Scientist: The surface this binder covers is one face of a long helix and the strand beside it, on a Fis family transcriptional regulator from Alteromonadales.

The target, possibly a single domain of that protein, is: MRKSDKKLDNQIVKALTQVCHSALEDIDGFEWLTHTVNFDNFPESLKVVCIFDRNAKLAHYLKSDNKDSLTLMITKSLVDIGVELKNAQNQIELDSEENCTLYHGGNWRKRLA

The starting minibinder, 69 residues long, is: NLTAKEILERFMKVQKKDFRAFYRMLHAKVERLEDDEDDAEDFKEFAEEFAEEFAEDEEEKEELLAALQ

Backbone model:
Amino acid sequence: MRKSDKKLDNQIVKALTQVCHSALEDIDGFEWLTHTVNFDNFPESLKVVCIFDRNAKLAHYLKSDNKDSLTLMITKSLVDIGVELKNAQNQIELDSEENCTLYHGGNWRKRLA
Amino acid sequence: NLTAKEILERFMKVQKKDFRAFYRMLHAKVERLEDDEDDAEDFKEFAEEFAEEFAEDEEEKEELLAALQ
């Protein structure tokens, strides 16, 4: 990575950590989030993955009145650092530890590859 | 001089508060880095900023900053 890419990645990590902190307080079953990015195709390649513990908790979130809250927090946090997602619906993903265990043996590096 | 991975290990050993989510996010960041001296210094600076911004209280902040020395 170039030095400018590393600095932008630092800004993204800090912005998303603020979202993670809020989501841990507000969203039952939320565990953590992470991102993947290829700076040669930015911002289109940026994907944010929000990870719930169980599929039941994820399903409950999706049926709730607050089902858009993660998308809204992430979009705002990224806009605050000058990052605009072109297609947030495809660039913000929801997943679970349960699915990672089922399909990739709990290995997030492999699941997010 | 410490590598970025060694810096992260010291940071993660601070047990004042369990920030499992933050640990996992920082681990993912370290894995995106090349393991050289420039990356270690850059990550140390980032970890100092992170401790200043996200520590739960002043005691935890001081312990996190001390772990980076």

How do they meet?

Colleague: Every structure and binding outcome here comes from computation, with no measurement behind it. The binder's second helix sets Met25 against target Leu16, Thr17, Cys20 and Leu33, while its third helix lays Phe46, Phe50 and Phe54 along the target helix. Salt bridges border this patch. Each design is compared with the template, meaning the best design so far.

Scientist: What happens with Arg32 to Ala, in the binder's second helix?

Colleague: Predicted affinity is lower. Arginine forms a salt bridge with target Asp9, and alanine has neither the charge nor the reach to replace it. Binder Lys29 also leaves target Val13. New salt bridges appear elsewhere but apparently don't compensate.

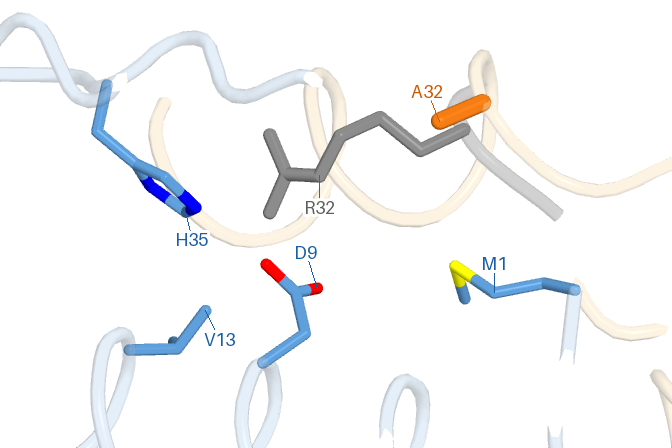
Arg32 to Ala near target Asp9, Val13 and His35, with the old side chain gray, the new one orange and target residues blue. The close-ups each come from a single predicted structure, whose polar contacts are dashed; the discussion ignores those that don't recur across predictions.

Scientist: And Arg32 to Leu?

Colleague: This also lowers predicted affinity. Leucine is bulkier than alanine, yet finds no lasting partner, and the bridge to target Asp9 is again missing. Together, the two designs suggest that this position needs a long, positively charged side chain.

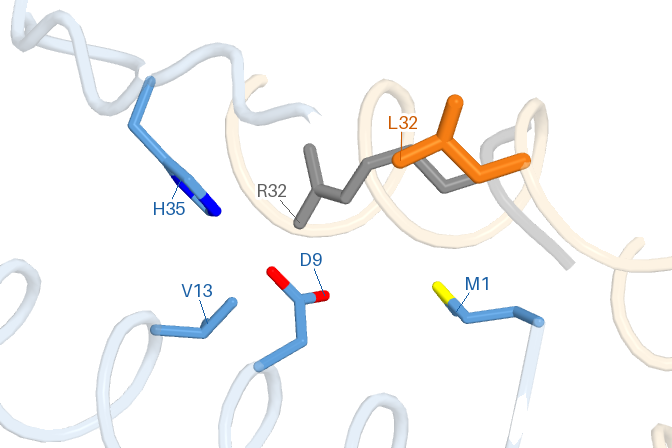
Arg32 to Leu, shown with target Asp9, Val13 and His35.

Scientist: What about Asp42 to Trp, in the third helix?

Colleague: The design has lower predicted affinity. Aspartate only grazes target Lys6, whereas tryptophan rests against Lys6 and Lys7. Meanwhile, binder Phe54 loses contact with target Lys14. A negative charge near these lysines may be worth more than the added packing.

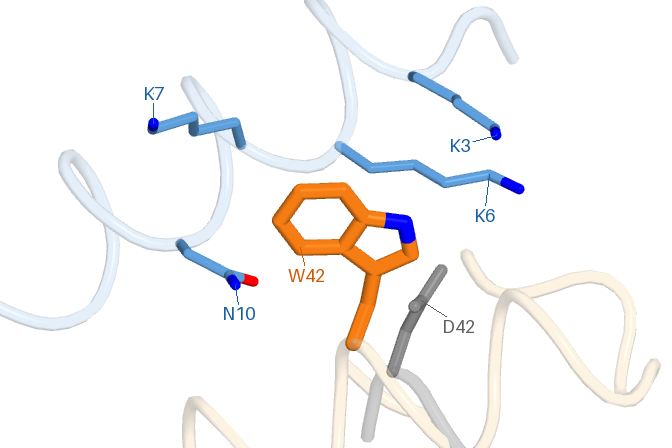
Asp42 to Trp beside target Lys3, Lys6, Lys7 and Asn10.

Scientist: How does Phe54 to Arg fare, further along that helix?

Colleague: Predicted affinity drops. The phenyl ring covers target Lys14, Thr17 and Gln18, and arginine gives those up to lie against His21. The lost coverage probably matters, and a positive charge may be unwelcome near Lys14.

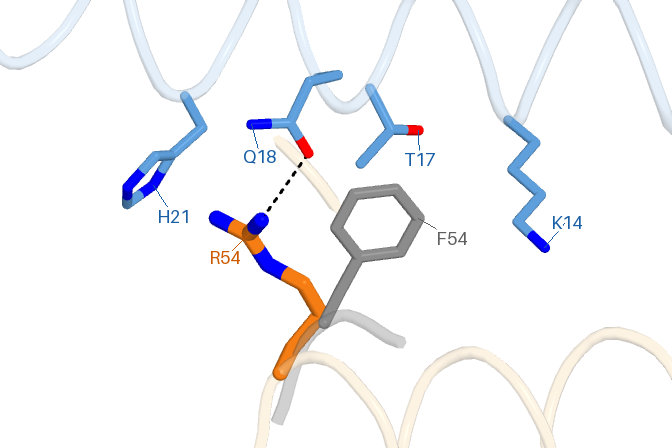
Phe54 to Arg with target Lys14, Thr17, Gln18 and His21.

Scientist: One helical turn back, what does Phe50 to His do?

Colleague: It makes predicted affinity much lower. Phenylalanine presses against target Thr17, which the smaller, more polar histidine hardly reaches. Other packing goes too: binder Phe22, Lys29 and Phe54 part from target His21, Val13 and Lys14, respectively. Phe50 may therefore help seat the surrounding interface.

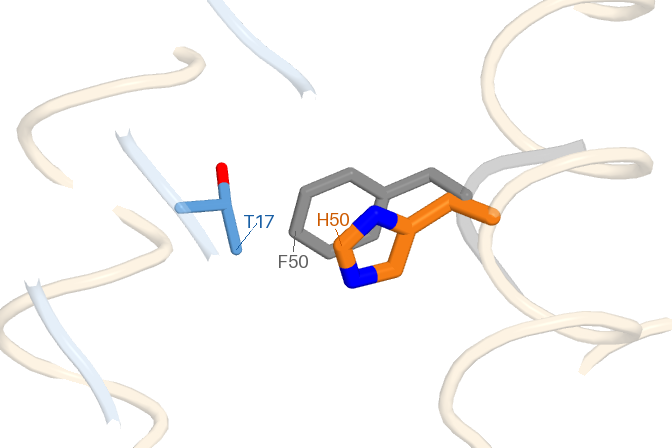
Phe50 to His next to target Thr17.

Scientist: And Phe46 to Met, another turn back?

Colleague: Predicted affinity comes out lower. Methionine meets the same target residues, Asn10, Val13 and Lys14, while binder Phe54 trades target Lys14 for His21. A flexible chain plausibly fills this space less well than a flat, rigid ring.

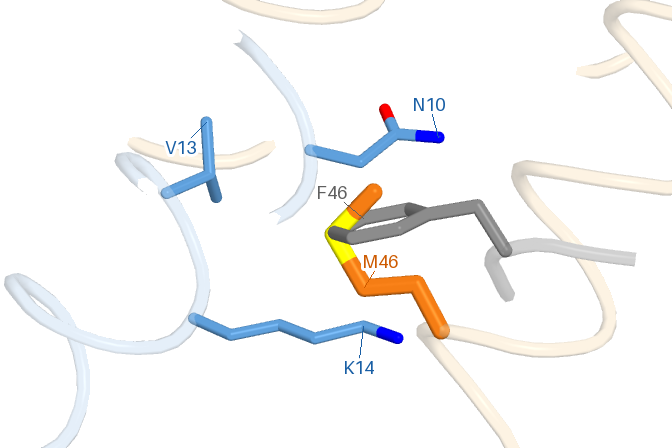
Phe46 to Met against target Asn10, Val13 and Lys14.

Scientist: What comes of Phe50 to Gln?

Colleague: Lower predicted affinity than the template's. Glutamine loses the packing against target Thr17 and merely brushes Lys14. As with histidine, binder Phe22 leaves target His21 and binder Phe54 leaves target Lys14. Both polar replacements point to a need for nonpolar bulk here.

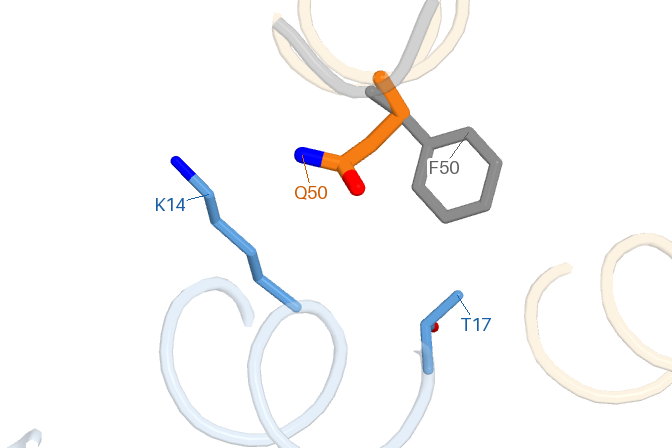
Phe50 to Gln near target Lys14 and Thr17.

Scientist: In the second helix, how about Ala21 to Phe?

Colleague: That lowers predicted affinity. Alanine's methyl group sits against target Trp32, but the phenyl ring lies against Leu24 instead, and binder Lys29 loses target Val13. A small side chain seems to suit the close approach to Trp32.

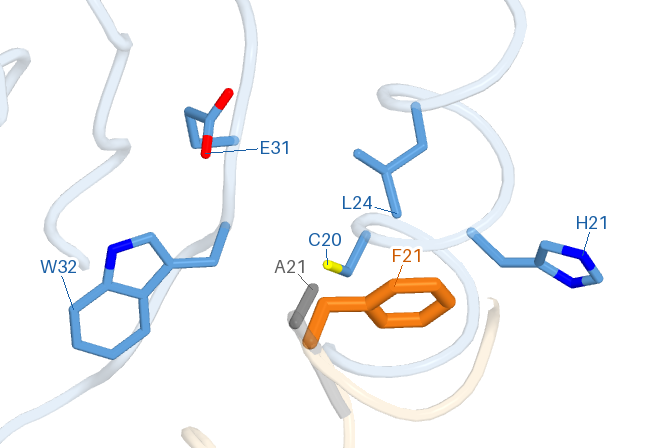
Ala21 to Phe among target Cys20, His21, Leu24, Glu31 and Trp32.

Scientist: What does Glu34 to Val do, in the loop after that helix?

Colleague: Predicted affinity is essentially unchanged. Glutamate only skims target Met1, and valine has no stable contact. Some contacts form elsewhere, including binder Asp18 with target His21 and Leu24, without a clear net benefit. The starting design remains the template.

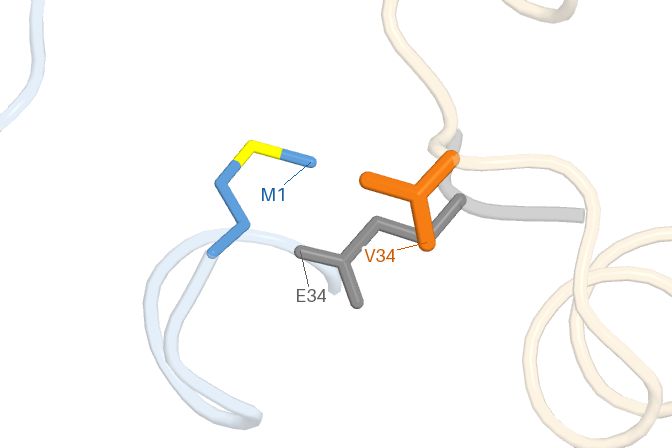
Glu34 to Val beside target Met1.

Scientist: And Phe46 to Trp, in the third helix?

Colleague: Here predicted affinity is far lower. Tryptophan still touches target Asn10, Val13 and Lys14, though binder Phe54 loses Lys14. The contacts alone don't explain so large a fall. Taken with methionine, it suggests a space closely matched to phenylalanine's size and shape.

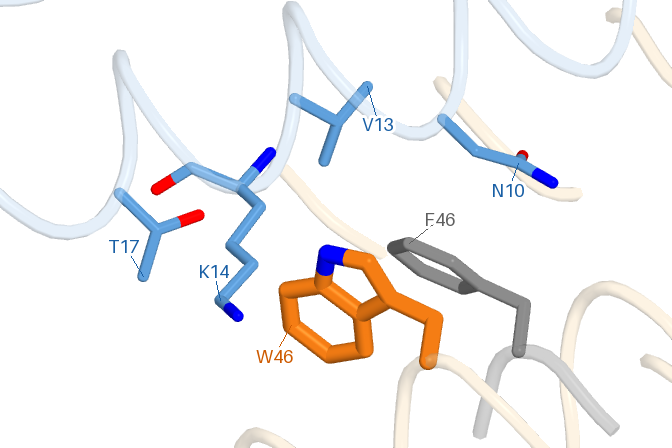
Phe46 to Trp with target Asn10, Val13, Lys14 and Thr17.

Scientist: What about Gln15 to Tyr, in the loop before the second helix?

Colleague: Predicted affinity is higher, and this design becomes the template. Neither residue holds a steady contact with the target in this comparison. Elsewhere, binder Asp42 gains a salt bridge to target Lys6, and binder Glu53 gains one to target Lys14. The effect may be indirect, but those bridges also appear in designs that fare worse, so they are an incomplete explanation.

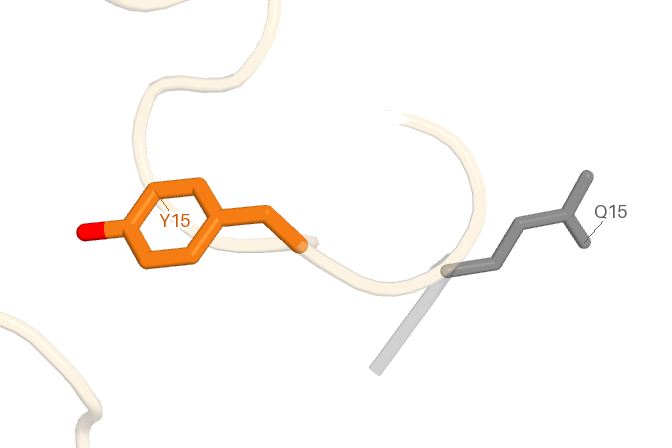
Gln15 to Tyr, with the old binder laid onto the new pose and no target residue close enough to draw.

Scientist: With Tyr15 in place, how does Arg24 to Lys fare, in the second helix?

Colleague: It gives lower predicted affinity. Both side chains lie against target Trp32 and form a salt bridge with Glu97, so the contacts don't reveal why. Arginine's flat guanidinium group may suit the tryptophan ring better than lysine's compact amine.

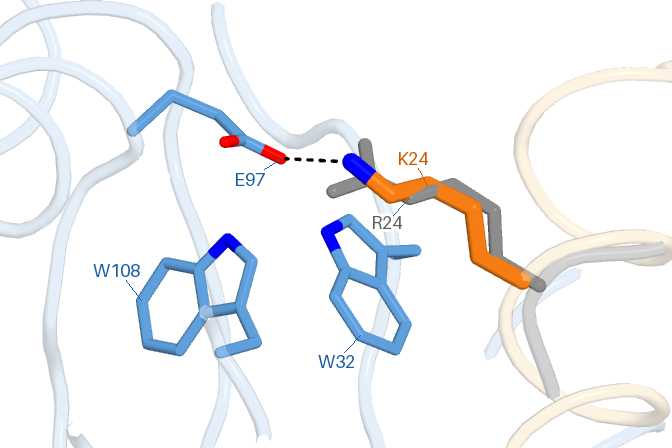
Arg24 to Lys near target Trp32, Glu97 and Trp108.

Scientist: And Lys29 to Val, in the same helix?

Colleague: Predicted affinity falls. Lysine pairs with target Asp9, hydrogen-bonds to Asn10 and leans on Val13. Valine keeps only the Val13 contact, which suggests that lysine's charged tip matters.

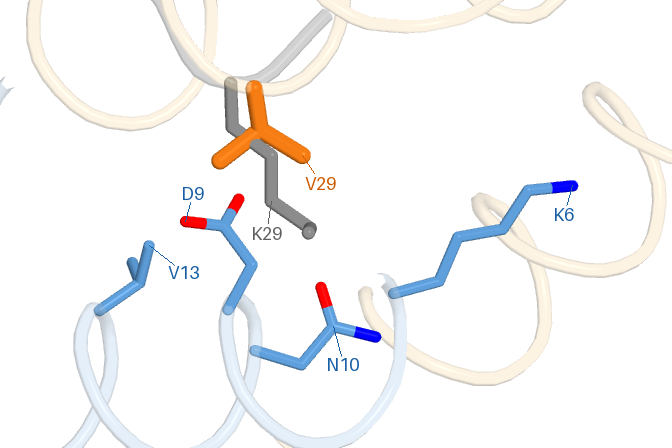
Lys29 to Val facing target Lys6, Asp9, Asn10 and Val13.

Scientist: What happens with Phe19 to Arg, at the start of that helix?

Colleague: The change raises predicted affinity, so Arg19 joins Tyr15 in the template. Neither side chain has a lasting target partner. Binder Asp18 gains packing against target His21, while binder Phe54 loses target Thr17. Arginine might help position the neighboring loop, though the contacts leave the cause open.

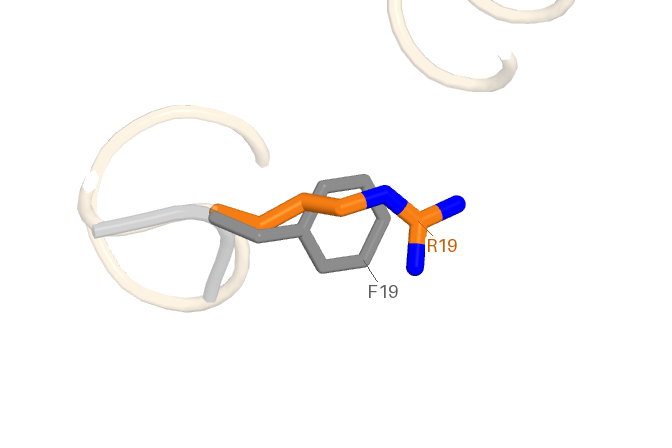
Phe19 to Arg, with no target residue near enough to be shown.

Scientist: How about Phe22 to Val, a turn further on?

Colleague: Predicted affinity is higher, and Val22 is carried forward too. In the template, phenylalanine rests on target Thr17, whereas valine only grazes Thr17 and His21. Binder Phe54 now packs against both, so the smaller side chain may let the third helix settle more snugly.

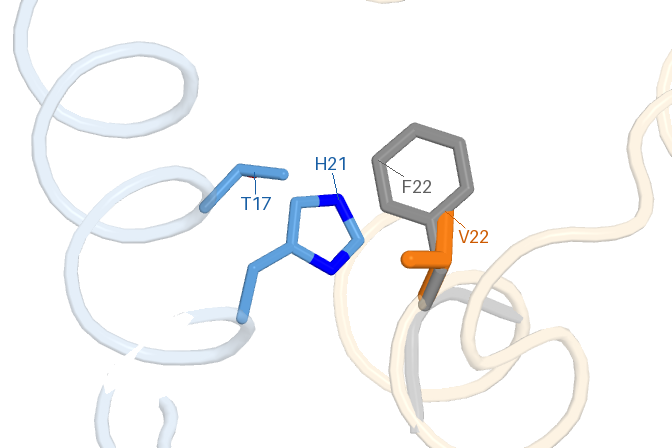
Phe22 to Val beside target Thr17 and His21.

Scientist: Back in the loop, what does Tyr15 to Ser do?

Colleague: It leaves predicted affinity much lower. In the current template, Tyr15 hydrogen-bonds to target His21, while the shorter serine makes no stable contact. Binder Lys17 and Asp18 lose their hold on His21 as well. Tyrosine appears to help organize the loop around that histidine.

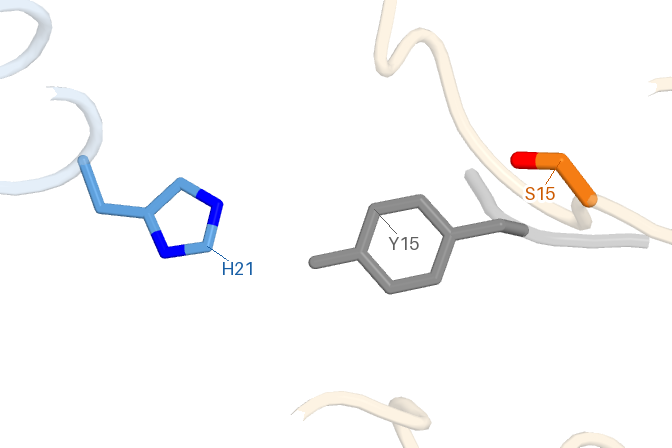
Tyr15 to Ser, shown with target His21.

Scientist: And Asp18 to Met, in the same loop?

Colleague: Predicted affinity is sharply lower. Aspartate hydrogen-bonds to target His21 and lies against His21 and Leu24. Methionine extends that packing to Thr17 and Cys20 but loses the hydrogen bond. Binder Tyr15 and Lys17 also release His21, and binder Lys29 loses its bond to target Asn10. The broader contact apparently cannot replace this polar network.

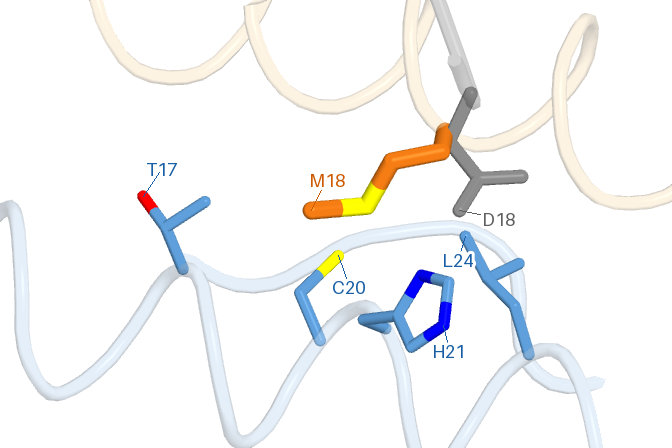
Asp18 to Met among target Thr17, Cys20, His21 and Leu24.

Scientist: What about its neighbor, Lys17 to Asn?

Colleague: That design is lower in predicted affinity. Lysine lies against target His21, while asparagine finds no regular partner. Binder Tyr15 and Asp18 lose their hydrogen bonds to His21 too, again suggesting that these loop residues support one another.

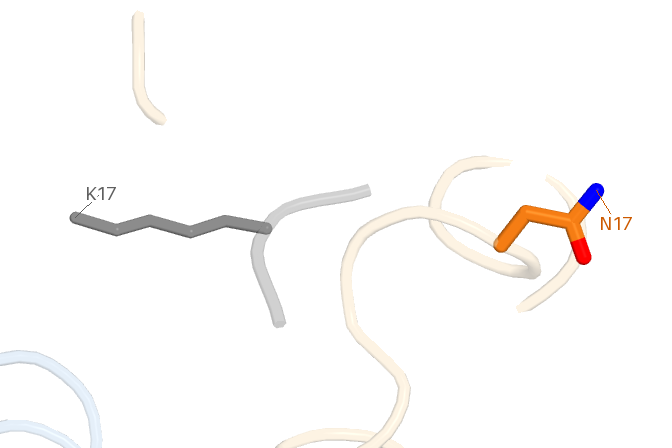
Lys17 to Asn, with the old binder overlaid on the new pose and no target residue within drawing range.

Scientist: In the third helix, how does Glu53 to Trp fare?

Colleague: Predicted affinity stays about level, so the template keeps glutamate. Tryptophan replaces the salt bridge to target Lys14 with packing against it. Binder Phe46 and Glu49 lose their contacts with that lysine, while binder Asp42 gains packing against target Lys6. The gains and losses may roughly cancel.

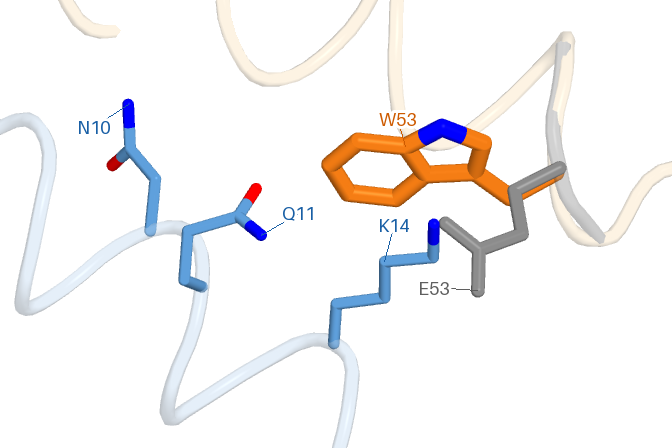
Glu53 to Trp near target Asn10, Gln11 and Lys14.

Scientist: Which design is best overall?

Colleague: The one combining Gln15 to Tyr, Phe19 to Arg and Phe22 to Val. Its predicted affinity is far higher than the starting design's, and its interface is modelled with confidence.

Its sequence is: NLTAKEILERFMKVYKKDRRAVYRMLHAKVERLEDDEDDAEDFKEFAEEFAEEFAEDEEEKEELLAALQ

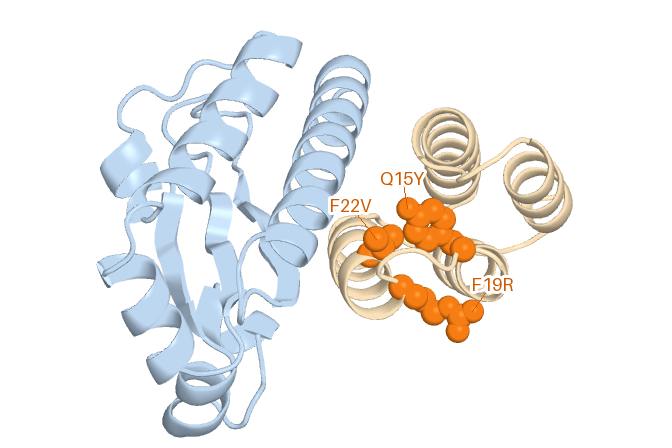
The whole final complex, with the target pale blue, the binder pale orange and the changed side chains Tyr15, Arg19 and Val22 as orange spheres.

Scientist: So what does this target want from a binder?

Colleague: The predictions favor a fitted nonpolar center, with binder Phe46, Phe50 and Phe54 along the target helix from Asn10 to His21. Binder Met25 packs between that helix and the strand, though no change tests it. Small side chains are preferred nearby: alanine at binder position 21 and valine at 22.

Around that center, they favor complementary charges. Binder Lys29 and Arg32 pair with target Asp9, and binder Arg24 pairs with target Glu97 while lying on Trp32. Acidic residues on the third helix face target Lys6 and Lys14. Target His21 is best met by the binder's Tyr15, Lys17 and Asp18 together, with arginine preferred over phenylalanine at position 19 despite making no steady contact.

The predictions argue against polar replacements for Phe50 or Phe54, a larger or more flexible side chain at 46, removing the charges facing target Asp9, and disturbing the loop around target His21. Extra bulk at binder positions 18, 21 and 42 reaches new target residues, yet lowers predicted affinity each time.